Client: This site on a bacterial XRE family transcriptional regulator mixes hydrophobic side chains with histidines and acidic residues. How can an antibody Fv cover the greasy parts without leaving polar groups buried and unpaired?

Target: MTAAAAAPASQAEEFNPDPGALLDAVTKHLNLKNDAALARALEFAPPVISKIRHSKLPVGAMALIRMHEVSGIEIKDLRALMGDRRKHFRGQASE

Starting Fv: VH: EVQLLESGGGLVQPGGSLRLSCAASGFSISRYLLSWVRQAPGKGLELVSDIRGRSLGYATYYSDSVKDRFTISRDDSKNTLYLQMNSLRAEDTAVYYCTVTKSIRLRYWGQGTLVTVSS VL: DIQLTQSPSSLSASVGDRVTITCRASQSVLSALINLLHWYQQKPGKAPKLLIYRASSLQSGVPSRFSGSGSGTDFTLTISSLQPEDFATYYCQHPPYLGSTFGGGTKVEIK

Structure prediction before any mutation:
């Protein structure tokens, strides 16, 4: 058990990932036209990318692995692309 | 184990044609960007052509030096990459490598097949 | 189109020397927080072998004496202590997202 990771004080610094920033970065990196092309590249059904973009589905481990396999971006960098958010809004790209 | 085996090289006169093949084994090529890279004797590496995987619509690229003369194709059911080379010129003389991009790098290379274009 | 300019085109060095090879891109190769610049080693009569990917990541099985550095347009491959088996030509490459390019190569000769 990692004791520091369980501290209740982290609630006041709520992690609010920006899945839109991640999707946009991966799409640009792969030189793809849009979310539909990204969904095809990742072999997701088309609504999955929209649901991730609008925070209706989380960016799960399997999505990160597929992004890594297709794009070559390391998983730590993929997490950084979506995890630098300090605000509660989805779609807000603020660091 | 992954293998890429090129074939179809040989001696051809200017204006002639050849078809190169690259048979892949040990994995399915369907997801991956496949490429032909060539190396003229004593020279560096040059990209000839790319073809993207199925999920990216099999989009292609050709270097300017081969555009309209060469055609890249793939048959994922046969796990094979092809290069049709027409209107061959002396400057097309090179070793031609089949390559597979995995994780944004040329991870797998074949042994190469020599194409010589000479009168 | 991105041009990659390697220097020097060739060099000679002794076993144990520190060797540096540079690659300069005509445009930034930074994309999505990664430098899309790879290094390959090619020995005579053989296919190229990947050494370094994304400017600085060492490919599995490659000796730790190889390292890469740089960002944006200027990149360096370093061999910290040259060994006899390092006689080869080294290429930088901006990867194949349709239209990849290679540097002209650097031939390393060991005295």
């Amino acid at each position: 058990m990692t004791a520091a990771a369980a501290a209740p004080a982290s609630q006041a610094e709520e992690f609010n990932p920006d899945p839109g920033a991640l999707l946009d970065a991966v799409t640009k990196h792969l030189n793809l036209k849009n979310d539909a092309a990204l969904a095809r590249a990742l072999e997701f059904a088309p609504p999955v990318i929209s649901k991730i973009r609008h925070s209706k589905l989380p960016v799960g481990a399997m999505a990160l692995i597929r992004m890594h396999e297709v794009s070559g971006i390391e998983i730590k960098d993929l997490r950084a692309l979506m995890g630098d958010r300090r605000k509660h809004f989805r779609g807000q790209a603020s660091e | 184990e992954v293998q890429l085996l090129e074939s179809g090289g040989g001696l051809v006169q200017p204006g002639g044609s050849l078809r190169l093949s690259c048979a892949a084994s040990g994995f399915s090529i369907s997801r991956y960007l496949l490429s032909w890279v060539r190396q003229a004797p004593g020279k560096g590496l040059e990209l000839v052509s790319d073809i993207r995987g199925r999920s990216l619509g099999y989009a292609t690229y050709y270097s300017d030096s081969v555009k309209d003369r060469f055609t890249i194709s793939r048959d994922d059911s046969k796990n094979t990459l092809y290069l049709q080379m027409n209107s061959l010129r002396a400057e097309d003389t090179a070793v031609y490598y089949c390559t597979v991009t995995k994780s944004i790098r040329l991870r797998y290379w074949g042994q190469g097949t020599l194409v010589t274009v000479s009168s | 189109d991105i041009q990659l300019t390697q220097s020097p085109s060739s060099l000679s060095a002794s076993v144990g020397d520190r060797v540096t090879i540079t690659c300069r891109a005509s445009q930034s190769v930074l994309s999505a927080l990664i430098n899309l610049l790879h290094w390959y080693q090619q020995k005579p009569g053989k296919a190229p072998k990947l050494l370094i990917y994304r400017a600085s990541s060492l490919q599995s099985g490659v000796p730790s004496r190889f390292s890469g550095s740089g960002s944006g347009t200027d990149f360096t491959l370093t061999i910290s202590s040259l060994q006899p088996e390092d006689f080869a030509t080294y290429y930088c490459q901006h990867p194949p997202y349709l239209g990849s390019t290679f540097g002209g190569g650097t031939k390393v000769e060991i005295k």

Consultant: We can examine that through variants, bearing in mind that every complex is a model and every binding outcome a prediction. Numbering runs sequentially along each chain, and residues without a heavy-chain or light-chain label are the target's. The reference is the best design so far, initially your starting Fv.

Client: Take heavy-chain S55V in CDR-H2, with light-chain L33R in CDR-L1 and Y97Q in CDR-L3. The serine grazes R40, A41 and E43, the leucine meets L81, and the tyrosine covers H29 and L30. Is this variant stronger or weaker?

Consultant: Stronger, by prediction, so it becomes the reference. Valine packs against A41 and E43, while arginine and glutamine keep their predecessors' partners. Heavy-chain L56 loses A41. Valine's extra nonpolar surface may help, but no replacement is isolated.

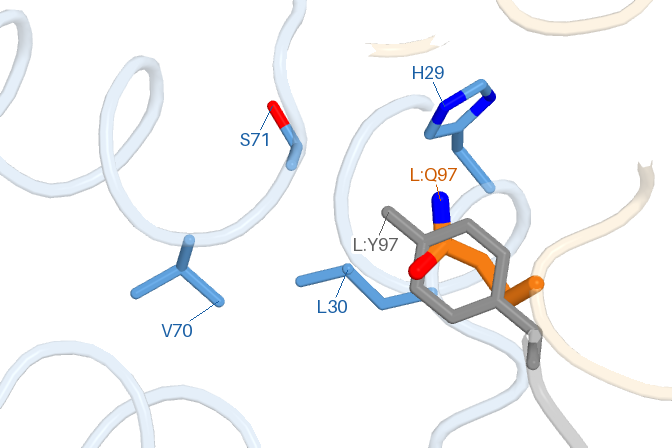
Light-chain Y97Q near target H29 and L30, with the old side chain gray, the new orange and the target blue. In every panel, a dashed line is a polar contact in that particular model; the discussion ignores those that don't recur across predictions.

Client: How does binding shift with heavy-chain S103D in CDR-H3, plus light-chain S31T and R33F? The old residues respectively brush S71 and G72, hydrogen-bond to H29, and rest on L81.

Consultant: Downward, in the prediction, and the reference stays. The pose is uncertain, so new contacts are unknown. Aspartate might be unwelcome near the acidic stretch around G72.

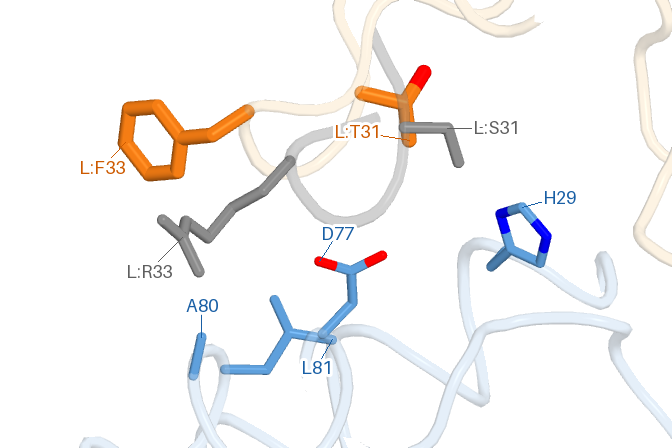
Light-chain R33F and S31T laid onto the reference pose, near target H29 and L81.

Client: Would ordering heavy-chain V55F with light-chain L36I give me a better binder? The valine touches A41 and E43, and the leucine, in CDR-L1, touches H29.

Consultant: No, a far worse one is predicted, with no reliable placement. The ring may be too large, or isoleucine's branching may fit poorly against H29.

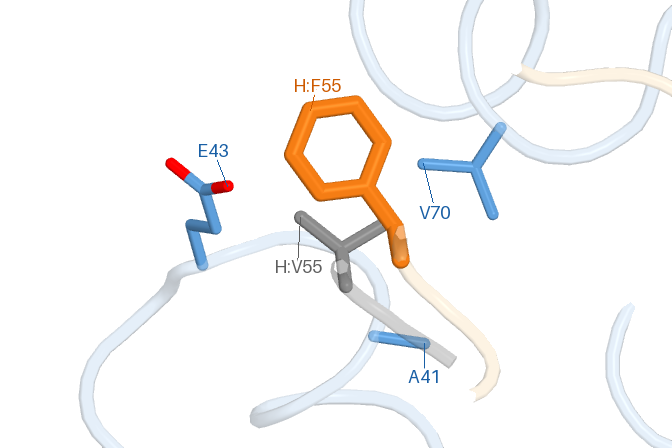
Heavy-chain V55F near target A41, E43 and V70.

Client: Light-chain S31R, R33K and L36H alter the hydrogen bond to H29, the L81 contact and the packing on H29. Stronger or weaker?

Consultant: Much weaker, as modelled, and the pose is unresolved. Changing two partners of H29 together may disrupt its surroundings.

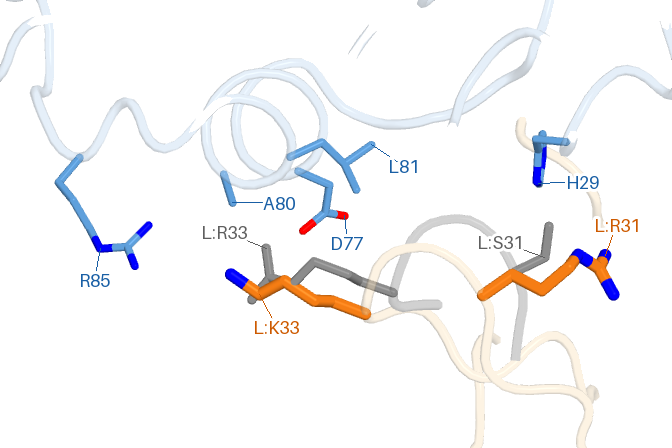
Light-chain R33K and S31R laid onto the reference pose, near target H29 and L81.

Client: Neither heavy-chain R107 in CDR-H3 nor light-chain P95 in CDR-L3 steadily touches the target. Does binding shift with R107H and P95L?

Consultant: Predicted binding shifts upward, and both carry forward. Neither new residue makes a steady contact, so the contacts don't explain the gain.

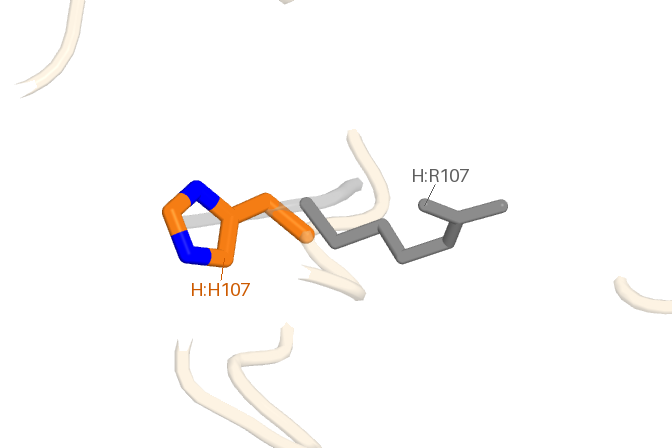
Heavy-chain R107H, with no target residue close enough to draw.

Client: Should I order heavy-chain V55L and I104V? The valine now meets A41, E43 and V70, and the CDR-H3 isoleucine lies against G72 and I73.

Consultant: Expect an equivalent binder, so the reference stands. Leucine loses V70, and the shorter valine has no steady contact. Two salt bridges go: heavy-chain R54 to E43 and light-chain R54 to D77. However, light-chain A32 gains I73, while light-chain R33 pairs with D77 and touches A80. These changes may cancel.

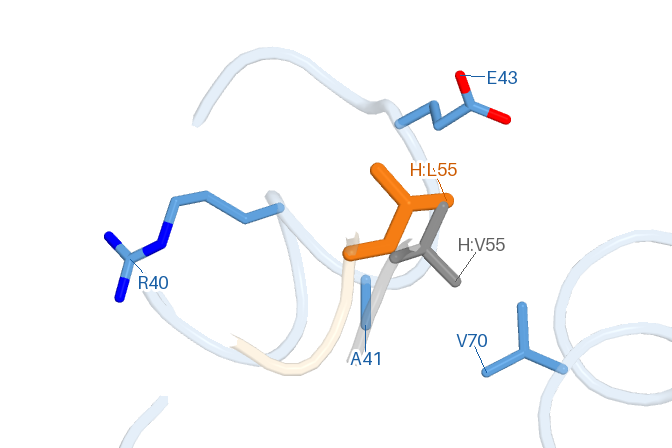
Heavy-chain V55L near target A41, E43 and V70.

Client: What about heavy-chain T101I and S103T with light-chain L30I? Of the old residues, only the serine has a steady contact, with G72. Stronger or weaker?

Consultant: Stronger in the model, making this the reference. Threonine keeps G72, and neither isoleucine engages the target steadily. These beta-branched residues might stabilize the loops, though the contacts offer no explanation.

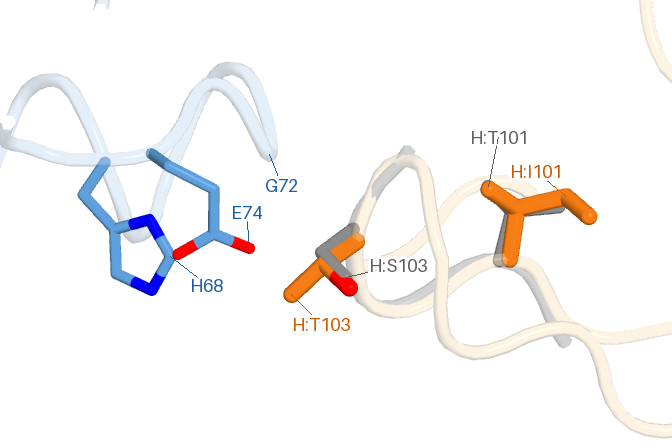
Heavy-chain S103T and T101I near target H68, G72 and E74.

Client: Heavy-chain R52, in CDR-H2, hydrogen-bonds to the L30 backbone. Heavy-chain I104 bonds backbone to backbone with G72 and packs on G72 and I73. Light-chain L36 meets H29. How does binding move with R52K, I104V and L36Y?

Consultant: Sharply downward, by prediction, without a dependable pose. Since heavy-chain I104V appears earlier in an equivalent variant, I suspect lysine's different bonding geometry or tyrosine's bulk.

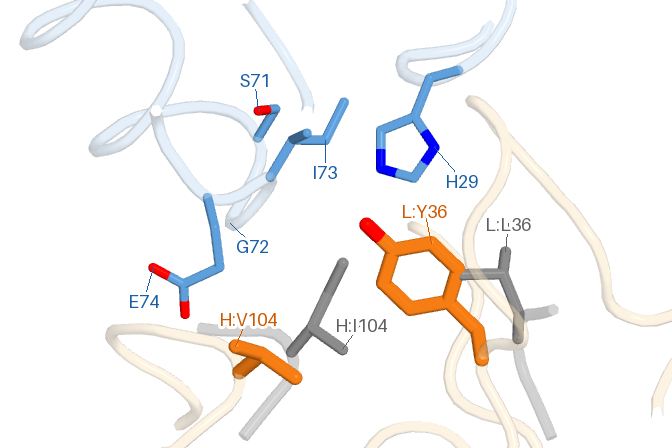
Heavy-chain I104V and light-chain L36Y near target H29, G72 and I73.

Client: Would light-chain S31L, R33K and I34V buy me a better binder? The serine bonds to H29, and the isoleucine touches I73 and D77. The arginine now bonds to the A80 backbone and packs on L81, close to the like-charged R85.

Consultant: No, the prediction is far worse, with no trustworthy pose. Leucine cannot supply serine's side-chain hydrogen bond, and the two shorter residues may fall short of their partners.

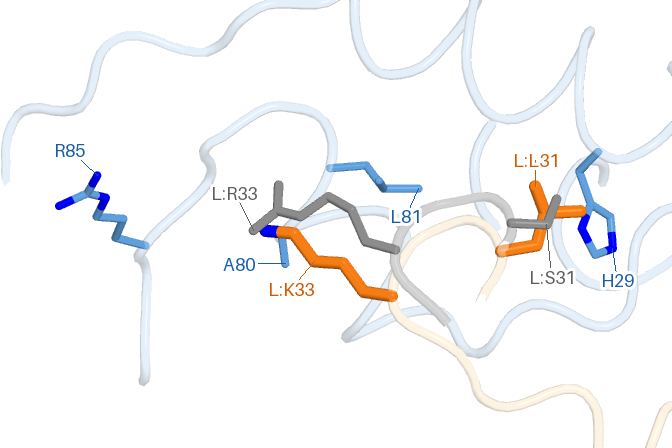
Light-chain S31L and R33K near target H29, A80 and L81.

Client: Consider heavy-chain R31N in CDR-H1 with light-chain A32K and R33Y. The first arginine pairs with E43, the alanine touches H29 and L81, and the second arginine holds A80 and L81. Stronger or weaker?

Consultant: Far weaker is the prediction, and the placement is uncertain. Asparagine cannot form a salt bridge, and lysine may crowd the space alanine occupies.

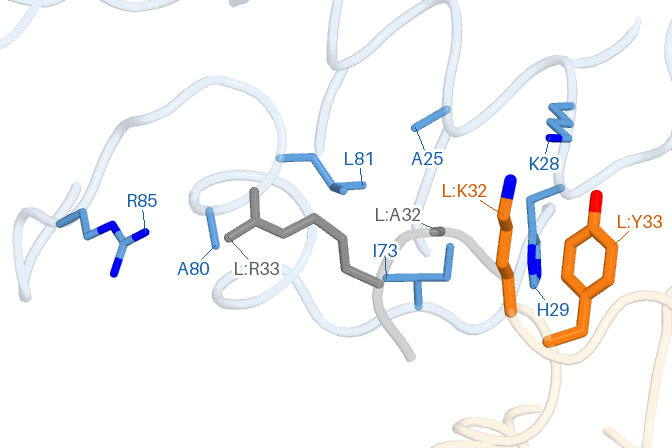
Light-chain R33Y and A32K laid onto the reference pose, near target H29, A80 and L81.

Client: Is there any shift with heavy-chain I104H and light-chain S31Y, replacing the isoleucine on G72 and I73 and the serine bonded to H29?

Consultant: A large predicted drop, with no settled pose. Both introduce rings, which may not fit where the aliphatic chain and small hydroxyl sit.

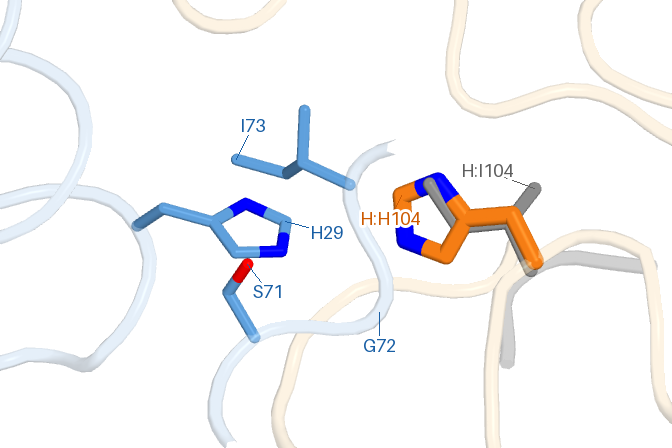
Heavy-chain I104H near target G72 and I73.

Client: Would ordering heavy-chain L56V and T103V with light-chain R33Y improve things? The CDR-H2 leucine covers L32 and V70, the threonine G72, and the arginine A80 and L81.

Consultant: No, expect a much worse binder, whose contacts cannot be trusted. Shortening the leucine may loosen hydrophobic packing, and tyrosine may miss the A80 backbone.

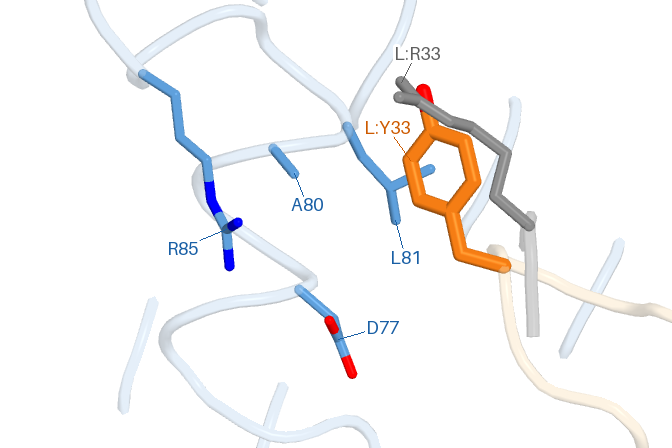
Light-chain R33Y near target A80, L81 and R85.

Client: Take heavy-chain I104L with light-chain S31D and Q97F. The isoleucine holds G72 and I73, the serine bonds to H29, and the glutamine now bonds to H29 while packing on it and L30. Stronger or weaker?

Consultant: Much weaker, as computed. Leucine keeps the G72 backbone bond and I73 but loses packing on G72. Aspartate bonds to and packs on H29. Phenylalanine leaves H29 and lies against L30 and N31, and light-chain A32 also loses H29. Disturbed contacts around that histidine are a plausible cause.

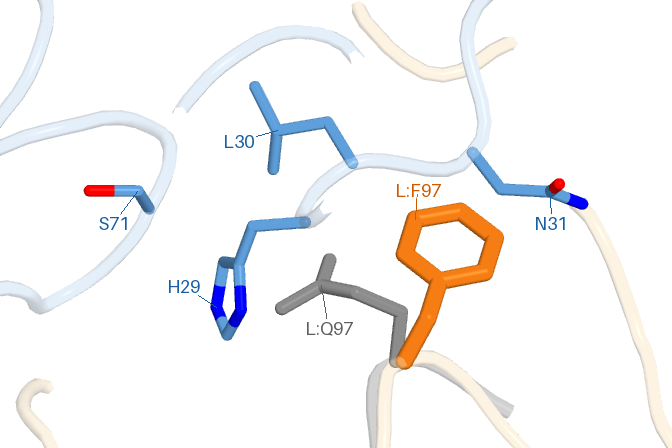
Light-chain Q97F near target H29, L30 and N31.

Client: Heavy-chain G53, in CDR-H2, has no steady contact. Light-chain R54, in CDR-L2, pairs with D77 but sits near K76. How does binding shift with G53S and R54S?

Consultant: Upward, in the prediction, giving a new reference. Neither serine touches the target steadily, and heavy-chain R31 loses its bridge to E43. Relieving repulsion from K76 may outweigh the lost bridges, though heavy-chain G53S could contribute.

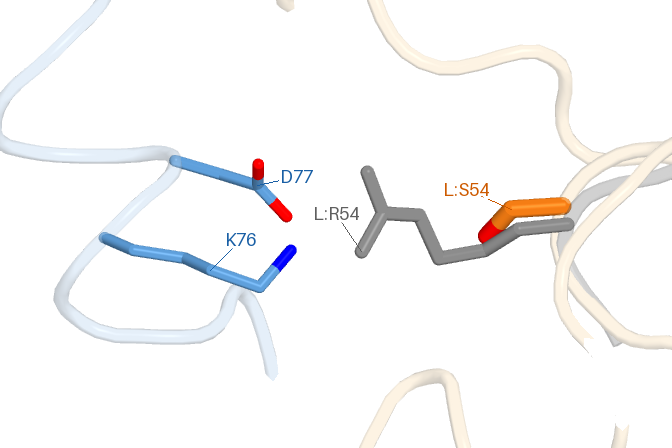
Light-chain R54S near target K76 and D77.

Client: Would I gain by ordering heavy-chain R52W and T103Y with light-chain A32T? The old residues engage the L30 backbone, G72 and H29, respectively.

Consultant: No, predicted binding is far worse and the pose doubtful. Tryptophan probably cannot reproduce arginine's hydrogen bond, and the other two add bulk at close contacts.

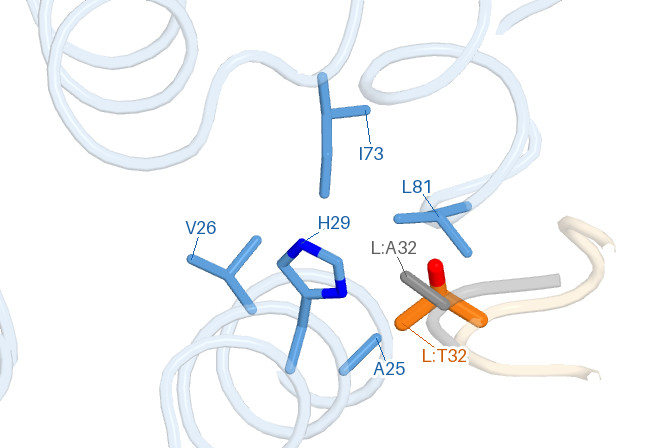
Light-chain A32T laid onto the reference pose, near target A25, H29 and I73.

Client: Heavy-chain R54G removes a CDR-H2 arginine paired with E43, and light-chain A32V replaces the alanine on H29. Stronger or weaker?

Consultant: Far weaker, by prediction. Glycine has no steady contact, while valine reaches A25, H29, I73 and L81. Light-chain I34 trades I73 for D77. The lost bridge or crowding by valine may outweigh the added packing.

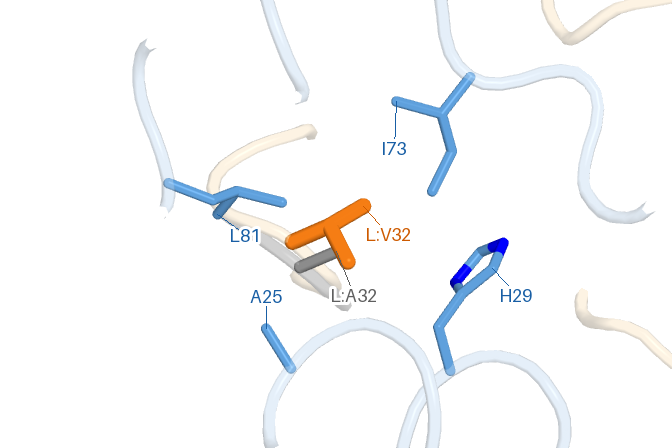
Light-chain A32V near target A25, H29, I73 and L81.

Client: Which design comes out best?

Consultant: The one combining heavy-chain G53S, S55V, T101I, S103T and R107H with light-chain L30I, L33R, R54S, P95L and Y97Q. Its modelled interface is confident, and it is predicted to bind far better than the start.

Final Fv: VH: EVQLLESGGGLVQPGGSLRLSCAASGFSISRYLLSWVRQAPGKGLELVSDIRSRVLGYATYYSDSVKDRFTISRDDSKNTLYLQMNSLRAEDTAVYYCTVIKTIRLHYWGQGTLVTVSS VL: DIQLTQSPSSLSASVGDRVTITCRASQSVISARINLLHWYQQKPGKAPKLLIYSASSLQSGVPSRFSGSGSGTDFTLTISSLQPEDFATYYCQHLPQLGSTFGGGTKVEIK

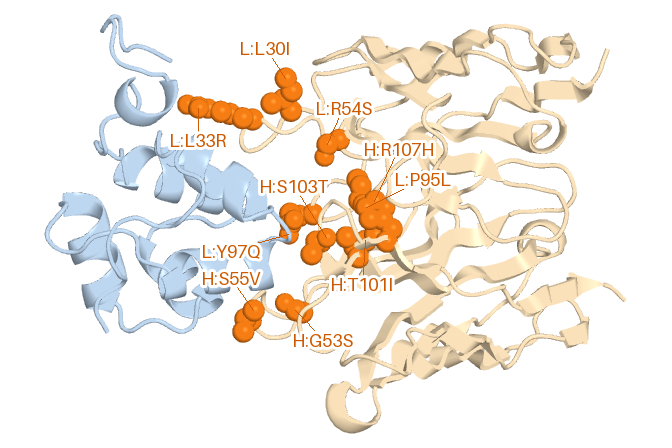
The final complex, with the target pale blue, the binder pale orange and changed side chains as orange spheres.

Client: So what does this target want?

Consultant: Around H29, the predictions favor small light-chain S31 and A32, aliphatic L36 and polar Q97. They favor aliphatic packing elsewhere too: heavy-chain V55 and L56 across A41, L32 and V70, and heavy-chain I104 and light-chain I34 on I73. Heavy-chain T103 rests on G72.

Arginines supply much of the polar binding. Heavy-chain R52 and light-chain R33 bond to the L30 and A80 backbones, while heavy-chain R31, R54 and R105 pair with E69, E43 and E74.

The predictions argue against bulk beside H29, new aromatic rings at the interface, lysine in place of the backbone-bonding arginines and, possibly, positive charge near K76. Every variant combines replacements, so each single-position preference remains an inference.